# Shaping a minibinder for 3-hydroxyisobutyrate dehydrogenase

A lone phenylalanine stands out among the prolines, small aliphatic residues and charged side chains of this site on 3-hydroxyisobutyrate dehydrogenase from Bacillales. Facing it is a 78-residue minibinder. All structures and binding outcomes here are computed predictions, not measurements.

Target sequence: MKLGFIGFGEAAFELSVGLKQEGLEKILAHDVMLDHPTFGPQIKERAIQAQVELRSDPEGVLNEVDVVMVAVPADKAYEVSEVLKLHLKKDCIYVDVSASTPVVKQNINKNIQEKKAFFVDAAMLGPLPVYKHKVPISASGNGVDRLIALMTPYGMDITKVSENPGDASAIKLVRSIYMKGVAALYLELLEAAHEFNIEELVLDSISETMDSKSFKETMNRLVTGTSIHALRRSIELDGSIQMLEASNLNSVMSKAAKNKLERLATFNLKEKFKGQKPNHWLEVIKACKEENTIVRS

Starting binder: MKKITEEEYQDFLDFMNGYAGVDTSEMSKYELAEYYYLFAIGKWSPVYDDSDEIEAILDAIPEWREGVNEVYEQLLKR

Backbone model:
């Protein structure tokens, strides 16, 4: 099996070193910066160190490889796919590891399918300098099963998400909603707790709730309970907002939560569920989807 | 610690804003120090488009955090 890289920067270098240590014999690469006076020498030095064969153009890689990994900047990924498809062989596995968005991955896939090649939307979910070739990868597209079969023997950690390009890349964006959103919420509540000198009492109370059950169990209870209590809970946030504003503290997260719950309340899910909290958050999300498809001016 | 030349810093800015597509104009001096340090030691990659990944790298390798702080002290003097 022969592996190629388009883009031979830090990511491709770390993967190559690790894969070579696992016994992958043939790795080729091309990088558009190869002849750059400042950056070209580093690329060449890395290739020597990793025992990777550099090629002067993408064709010199694509003509020889069974798998090509494309490790370029996100805003270059689509245009690179347009160049590479001119040389892409049928049945080649084209793996895009860029940080590009789901829509971009879907558009790249169209270029790859024109050549009857296999496409993999690959999202790296961890620091490469720590994990190297064993970095957790979530993958989607029609090439995923083939990629797992070829690369797992060399120690790559690849999890299939779906057949649908974009789904693997969406994981990072959906995760970011939670991680950044909850950090912003923590800042708002901690500012209030500090203002009233009640930090430890508030944190102990929240920790008792959040640490007594799994994240998924608590998340499910909050979503399902809120679905039938949305209006009441939105009104209850008025007290929190008033407290923040009377203290000259920013209340943007509490206001956003109130607005979200007011919108949810307009769906009348308590009535839809006949006054009973559903067992699973997915029932709430499906009900919201049904209500959102009923467009009203 | 090595003094960062104006040419080295400008090469970094040109790389990030040009090839890498990373807008440095809104970054704090400490964020610039994180990116510059990883770039300068050859450990930055465009696949690290999320600040959480930069933080995870620096938390896992404490001696790199020390290097970032040295870069930051130099950037404060500019």
């Amino acid at each position: 099996m022969k592996l190629g890289f388009i883009g031979f920067g830090e990511a491709a270098f770390e993967l190559s070193v690790g894969l070579k240590q696992e016994g992958l014999e043939k790795i080729l690469a091309h990088d558009v910066m190869l002849d750059h006076p400042t950056f070209g020498p580093q690329i060449k030095e890395r290739a020597i160190q990793a025992q990777v064969e550099l090629r002067s153009d993408p064709e010199g890689v694509l003509n020889e490889v069974d798998v090509v990994m494309v490790a370029v900047p996100a805003d270059k990924a689509y245009e690179v796919s347009e160049v590479l498809k001119l040389h892409l062989k049928k049945d080649c596995i084209y793996v895009d590891v860029s940080a590009s968005t789901p829509v971009v991955k879907q558009n790249i896939n169209k270029n790859i399918q024109e050549k009857k090649a296999f496409f993999v939307d690959a999202a790296m979910l961890g620091p490469l300098p720590v994990y190297k070739h064993k970095v957790p990868i979530s993958a989607s597209g029609n090439g995923v099963d083939r990629l797992i079969a070829l690369m797992t023997p060399y120690g790559m950690d690849i999890t299939k998400v779906s057949e649908n390009p974009g789904d693997a890349s969406a994981i990072k964006l959906v995760r970011s909603i939670y991680m950044k959103g909850v950090a912003a919420l923590y800042l708002e509540l901690l500012e209030a707790a500090h203002e009233f000198n009640i930090e430890e009492l508030v944190l102990d109370s929240i920790s008792e709730t959040m640490d007594s059950k799994s994240f998924k169990e608590t998340m499910n209870r909050l979503v399902t309970g809120t679905s039938i209590h949305a209006l009441r809970r939105s009104i209850e946030l008025d007290g929190s907002i008033q407290m923040l504003e009377a203290s000259n503290l920013n209340s943007v997260m509490s206001k956003a939560a109130k607005n979200k719950l007011e919108r949810l309340a307009t769906f009348n899910l308590k009535e839809k569920f006949k006054g009973q909290k559903p067992n699973h958050w997915l029932e709430v999300i499906k009900a919201c989807k049904e209500e959102n498809t009923i467009v009203r001016s | 610690m090595k003094k960062i030349t104006e040419e080295e810093y400008q090469d970094f800015l040109d790389f990030m804003n040009g090839y890498a597509g990373v807008d440095t104009s809104e970054m704090s001096k400490y964020e610039l120090a994180e990116y510059y340090y990883l770039f300068a030691i050859g450990k930055w990659s465009p696949v690290y488009d999320d600040s959480d990944e930069i933080e995870a790298i620096l938390d896992a390798i404490p001696e790199w955090r020390e290097g970032v702080n040295e870069v930051y002290e130099q950037l404060l003097k500019r």

The binder meets the target through four helices and the loop between helices 2 and 3. Each variant is made from, and compared with, the baseline: the best design so far, initially the starting binder.

## S45Y + I57K

What happens when the binder's loop residue Ser45 becomes tyrosine and Ile57 in helix 3 becomes lysine?

Result: The variant ranks far worse and is dropped. Ser45 rests against target Glu10, whereas Tyr45 reaches target Gly9 and hydrogen-bonds to Asp31. Lys57 trades contact with target Pro127 and Pro129 for a salt bridge to Glu10. The binder shifts and its Trp64 leaves target Pro129, suggesting that the new polar contacts do not repay the lost fit.

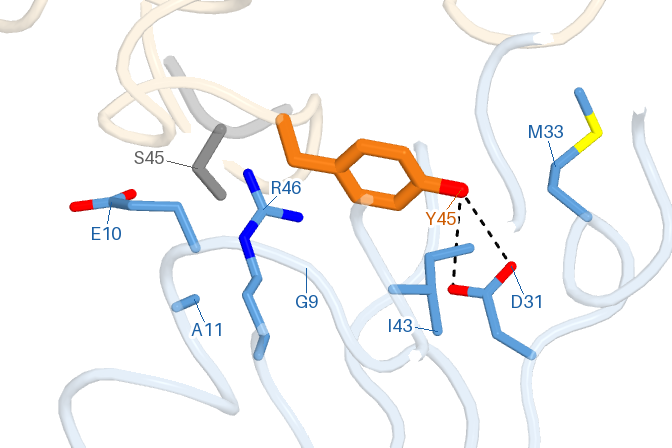
S45Y near target Gly9, Glu10 and Asp31, with the old side chain in gray, the new one in orange and target residues in blue. Dashes in these pictures mark polar contacts in a single prediction; the text follows the consensus of the predictions, so the two can differ.

## S45T + E53R

How does the binder fare with threonine at 45 and arginine replacing Glu53 in helix 3?

Result: The pair is predicted to diminish binding, so the baseline stays. Thr45 touches target Ala11 instead of Glu10. Glu53 forms a salt bridge with target Lys172, while Arg53 puts a positive charge beside it. That repulsion may outweigh the gains, which include a hydrogen bond from Arg53 to the backbone of target Met124.

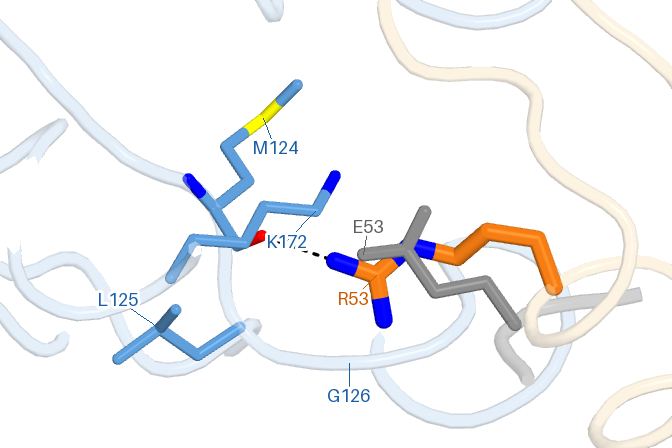
E53R beside target Met124, Gly126 and Lys172.

## Y48F + E53L

What if the binder's loop residue Tyr48 becomes phenylalanine and Glu53 becomes leucine?

Result: The modelled interface deteriorates, and neither mutation is kept. Phe48 retains contact with target Leu128 and adds Pro129. Leu53 lies against target Gly126 but cannot pair with Lys172. The missing salt bridge or the missing tyrosine hydroxyl could account for the decline.

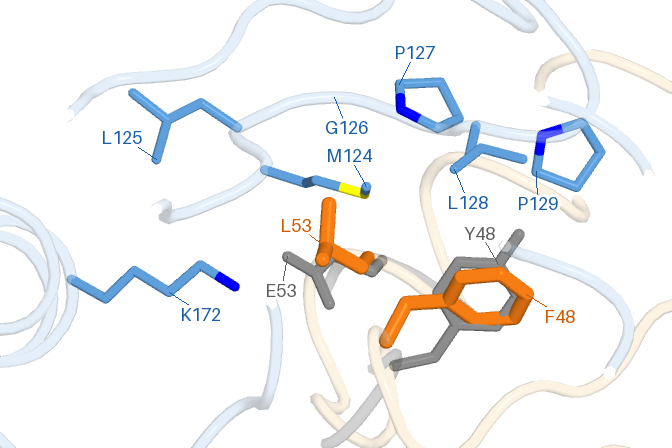
Y48F + E53L among target Gly126, Leu128, Pro129 and Lys172.

## F15I + Y48K

What follows from changing the binder's Phe15 in helix 1 to isoleucine and Tyr48 to lysine?

Result: This is expected to reduce affinity sharply, and the baseline stands. Phe15 ordinarily meets target Phe39, and Tyr48 meets target Leu128. The variant cannot be placed reliably, so its contacts are unknown. Removing both aromatic rings plausibly weakens separate hydrophobic patches at once.

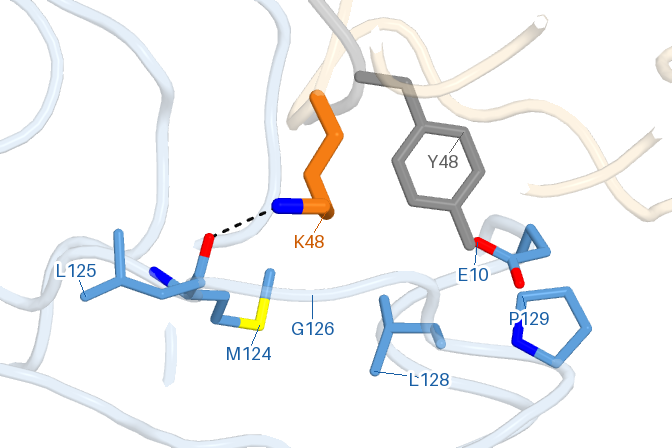
Y48K with target Met124, Gly126 and Leu128.

## P46F + V47S

How does the binder's loop respond to phenylalanine for Pro46 and serine for Val47?

Result: The design ranks far worse and is set aside. In the baseline, Pro46 sits against target Pro73, and Val47 against target Ala11 and Val97. No dependable arrangement emerges for the variant. Proline restrains a backbone and valine suits nonpolar surroundings, so both loop shape and hydrophobic fit may suffer.

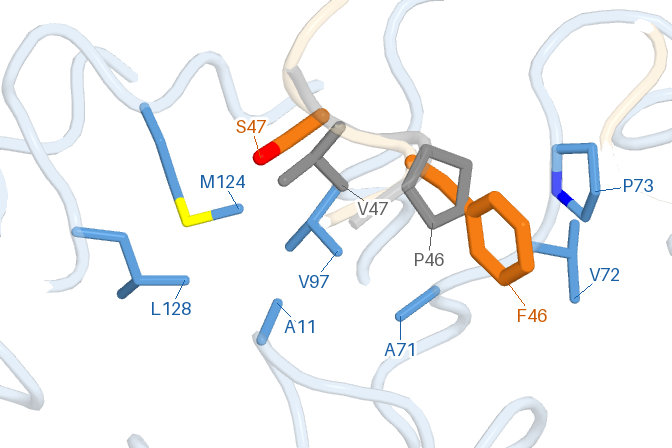
P46F + V47S near target Ala11, Pro73 and Val97.

## A20I + D50Q

What comes of isoleucine at the binder's Ala20 in helix 1, with glutamine at Asp50 in the loop?

Result: Predicted binding diminishes greatly, leaving the baseline unchanged. Ala20 only grazes target Pro73 and Asp75, while Asp50 pairs with target Lys180. The variant's position is too uncertain to read contacts from. Isoleucine might crowd its neighbours, and neutral glutamine cannot form a salt bridge.

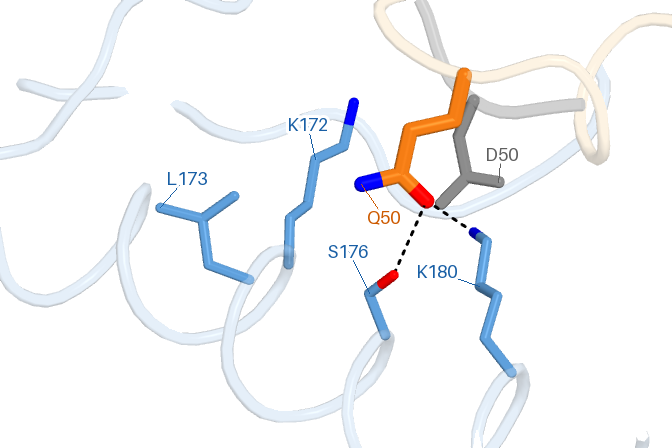
D50Q near target Lys172, Ser176 and Lys180.

## K43A + D52N

What is the effect of turning the binder's loop residue Lys43 into alanine and Asp52 in helix 3 into asparagine?

Result: The modelled interface deteriorates badly, and both mutations are discarded. Lys43 forms salt bridges with target Glu10 and Glu14, and Asp52 with target Lys180. Their neutral replacements hardly reach the target. Charge pairing therefore appears valuable, though the two losses cannot be weighed separately.

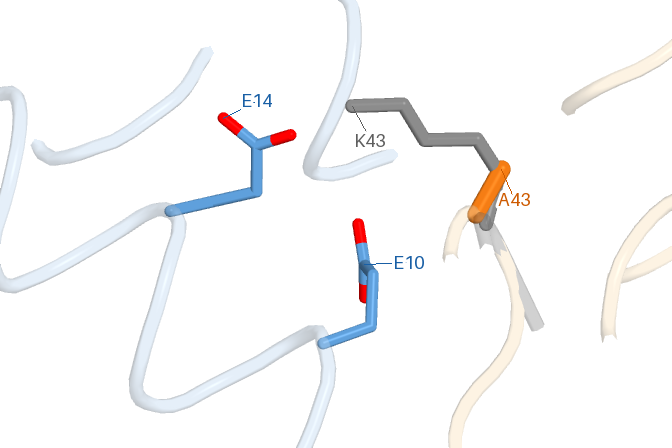
K43A opposite target Glu10 and Glu14.

## D11E + I61F

What happens when the binder's Asp11 in helix 1 becomes glutamate and Ile61, in the loop after helix 3, becomes phenylalanine?

Result: The variant ranks better and becomes the baseline. Glu11 keeps the contact with target Thr38 and adds a hydrogen bond to it, probably through its longer reach. Ile61 has no consistent partner, but Phe61 settles against target Pro129. Aromatic rings often sit well on proline, although either mutation could supply the gain.

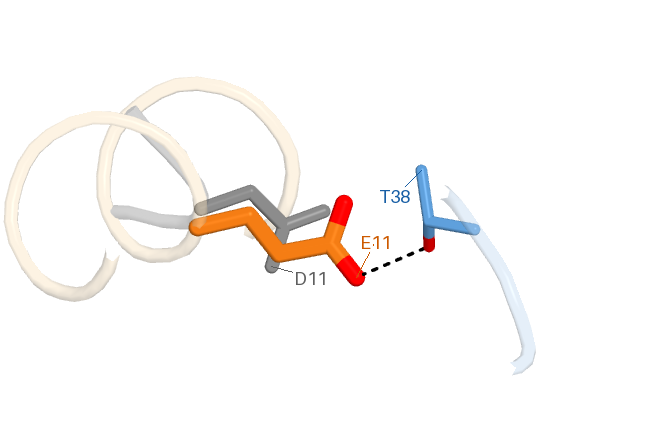
D11E next to target Thr38.

## F39Y + I57T

What if the binder's own Phe39, in helix 2, becomes tyrosine and Ile57 becomes threonine?

Result: The pair is predicted to boost binding and is carried forward. Binder Tyr39 still meets target Phe39, while Thr57 keeps target Pro129 and gives up Pro127. These contacts alone do not explain the gain. Binder Tyr48, however, acquires hydrogen bonds to the backbone of target Gly126 and Leu128, so the benefit may be indirect.

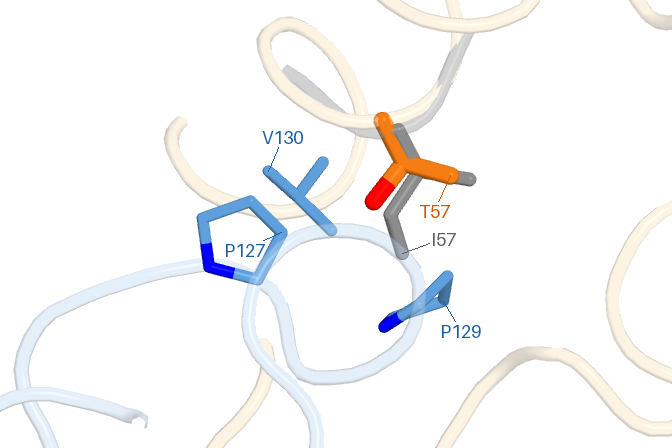
I57T alongside target Pro127, Pro129 and Val130.

## W44Y + A56E

How does the binder fare with tyrosine for Trp44 in the loop and glutamate for Ala56 in helix 3?

Result: The modelled interface improves, and both mutations join the baseline. Either ring at 44 merely brushes target Glu10. Glu56 preserves alanine's contact with target Pro127 and adds a hydrogen bond to Tyr131, a plausible but unproven source of the gain. Elsewhere, binder Gly18 makes a backbone hydrogen bond to target Lys76, and binder Tyr48 reaches target Ala99.

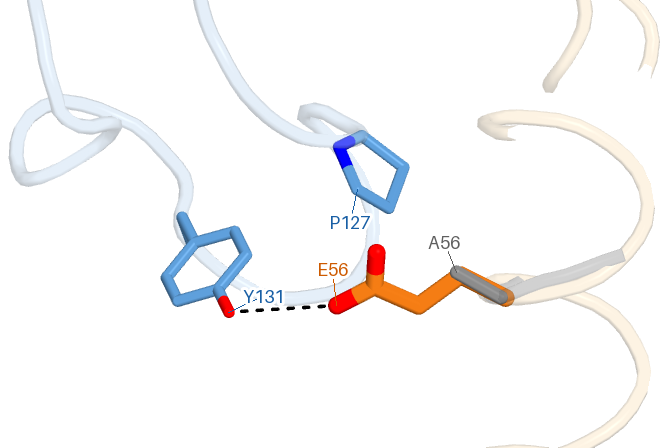
A56E with target Pro127 and Tyr131.

## E11D + D52L

What follows when the binder's Glu11 returns to aspartate and Asp52 becomes leucine?

Result: The change is expected to reduce affinity greatly and is not adopted. Asp11 still touches target Thr38 but loses the hydrogen bond, along with contact to target Phe39. Leu52 lies against target Lys180 without matching its charge. Binder Asp50, which pairs with target Lys172 in this baseline, switches to Lys180, apparently without making up the loss.

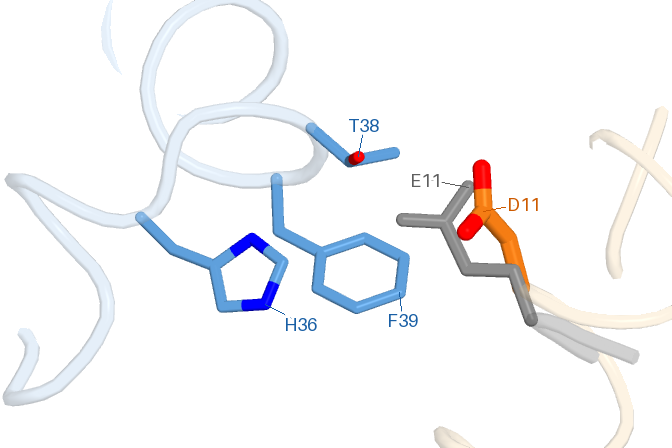
E11D near target His36, Thr38 and Phe39.

## K43E + E53P

What does the binder make of glutamate in place of Lys43 and proline in place of Glu53?

Result: It ranks worse, so the baseline holds. Glu43 still touches target Pro129, but the salt bridge to target Glu14 gives way to like charges near Glu10 and Glu14. Pro53 loses the bridge to target Lys172 and scarcely meets Pro127. Repulsion is a likely cost, and proline may also disturb helix 3.

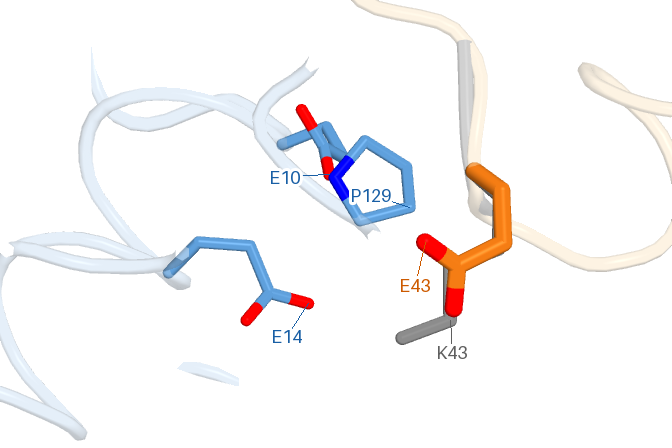
K43E beside target Glu10, Glu14 and Pro129.

## V47R + T57M

What happens with arginine at the binder's Val47 and methionine at Thr57?

Result: The modelled interface deteriorates severely, and the variant is dropped. Val47 nestles among target Ala11, Ala71, Val72, Val97 and Ser98, its backbone hydrogen-bonded to that of Ala99. Arg47, presumably too long and polar for this pocket, instead lies by target Pro73 and pairs with Asp75. Met57 adds target Pro127 to its Pro129 contact without rescuing the design.

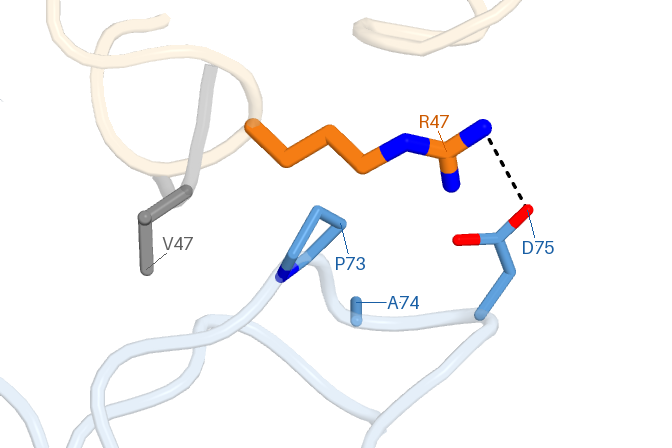
V47R near target Pro73, Ala74 and Asp75, with the old binder laid onto the new pose.

## E11L + E53W

What is the effect of leucine for the binder's Glu11 and tryptophan for Glu53?

Result: Predicted binding is about the same, and the baseline is retained. Leu11 touches target Thr38 and Phe39 but lacks the hydrogen bond. Trp53 gives up the salt bridge and spreads across target Leu125, Gly126, Pro127 and Lys172. Broader nonpolar contact may offset the polar interactions lost.

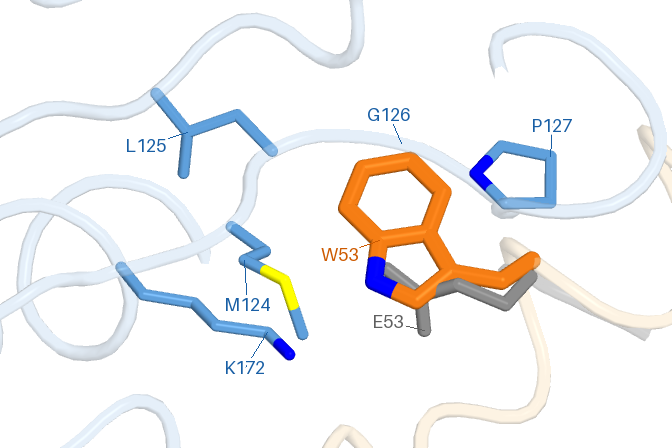
E53W with target Leu125, Gly126, Pro127 and Lys172.

## S45M + T57I

What if the binder's Ser45 becomes methionine and Thr57 returns to isoleucine?

Result: The design ranks far worse and is not kept. Met45 extends beyond target Glu10 to Ala11, Leu128 and Pro129, and Ile57 regains target Pro127. Meanwhile binder Val47 loses target Ala11, and binder Tyr48 loses target Ala99. The added bulk may unseat these loop residues.

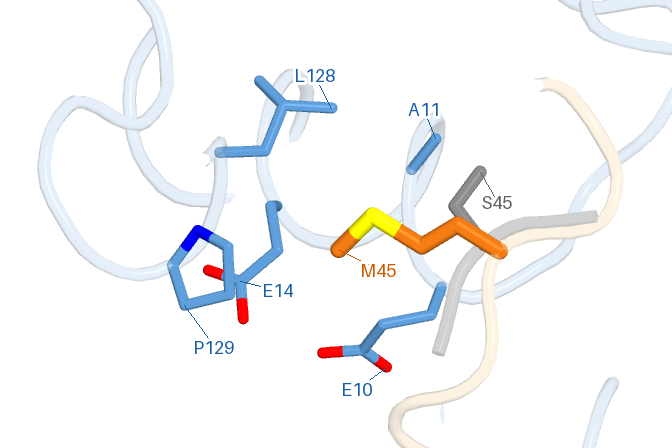
S45M among target Glu10, Ala11, Leu128 and Pro129.

## V47A + D52E

How does the binder respond to alanine at Val47 and glutamate at Asp52?

Result: The pair is expected to reduce affinity, so the baseline remains. Ala47 keeps the backbone hydrogen bond to target Ala99 and touches Ala71 and Val72, but no longer reaches Ala11, Val97 or Ser98. Glu52 preserves the salt bridge to target Lys180, which makes an underfilled pocket the likelier explanation.

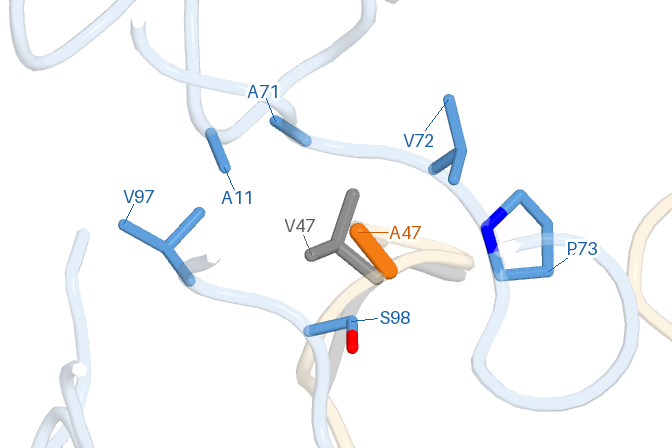
V47A amid target Ala11, Ala71, Val72, Val97 and Ser98.

## F15L + Y44E

What comes of leucine for the binder's Phe15 and glutamate for Tyr44?

Result: These mutations are predicted to diminish binding steeply, and neither is retained. Phe15 rests on target Met33 and Phe39, while Tyr44 skims target Glu10. The variant has no trustworthy placement. Leucine may cover the hydrophobic patch less well, and Glu44 may be repelled by target Glu10.

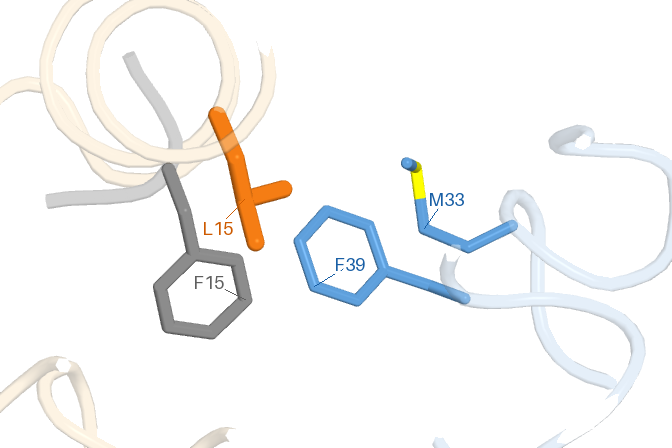
F15L next to target Met33 and Phe39.

## The final design: D11E + F39Y + W44Y + A56E + I57T + I61F

The best design overall carries these six mutations. It ranks far better than the start, and its interface is predicted with confidence.

Final binder: MKKITEEEYQEFLDFMNGYAGVDTSEMSKYELAEYYYLYAIGKYSPVYDDSDEIEETLDAFPEWREGVNEVYEQLLKR

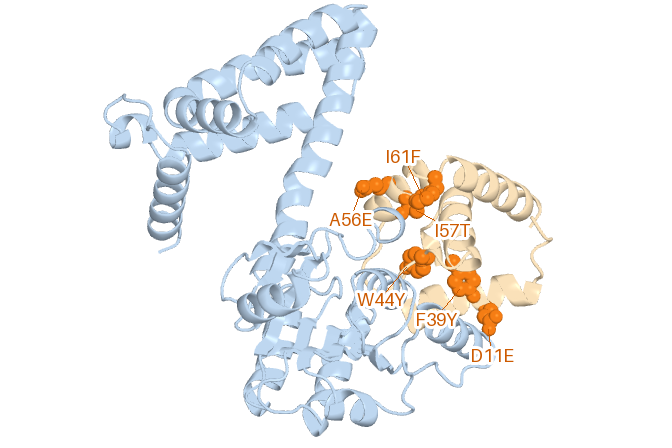
The whole final complex, with the target in pale blue, the binder in pale orange and side chains that differ from the start as orange spheres.

## What does this target want from a binder?

Every variant changes two positions, so preferences at single positions are inferences. The predictions favor a closely fitted binder loop: small serine at 45, proline at 46, valine filling the nonpolar pocket at 47, and tyrosine at 48 hydrogen-bonding to the backbone of target Gly126 and Leu128.

Around this loop they favor complementary charges, with binder Lys43 facing target Glu14 and acidic binder residues at 50, 52 and 53 facing target Lys172 and Lys180. Position 53 has some latitude, since tryptophan there, together with leucine at 11, ranks about equally.

Farther out, they favor aromatic rings at binder positions 15 and 39 against target Phe39, and at 61 and 64 against target Pro129, which binder Thr57 also touches. Glutamates at binder positions 11 and 56 reach the hydroxyl-bearing target residues Thr38 and Tyr131.

The predictions argue against bulk at binder position 45, a charged, polar or undersized side chain at 47, losing the ring at 15, and neutralizing 43, 50 or 52. They also disfavor like charges beside target Glu10, Glu14 or Lys172, and new contacts that come at the expense of the loop's fit.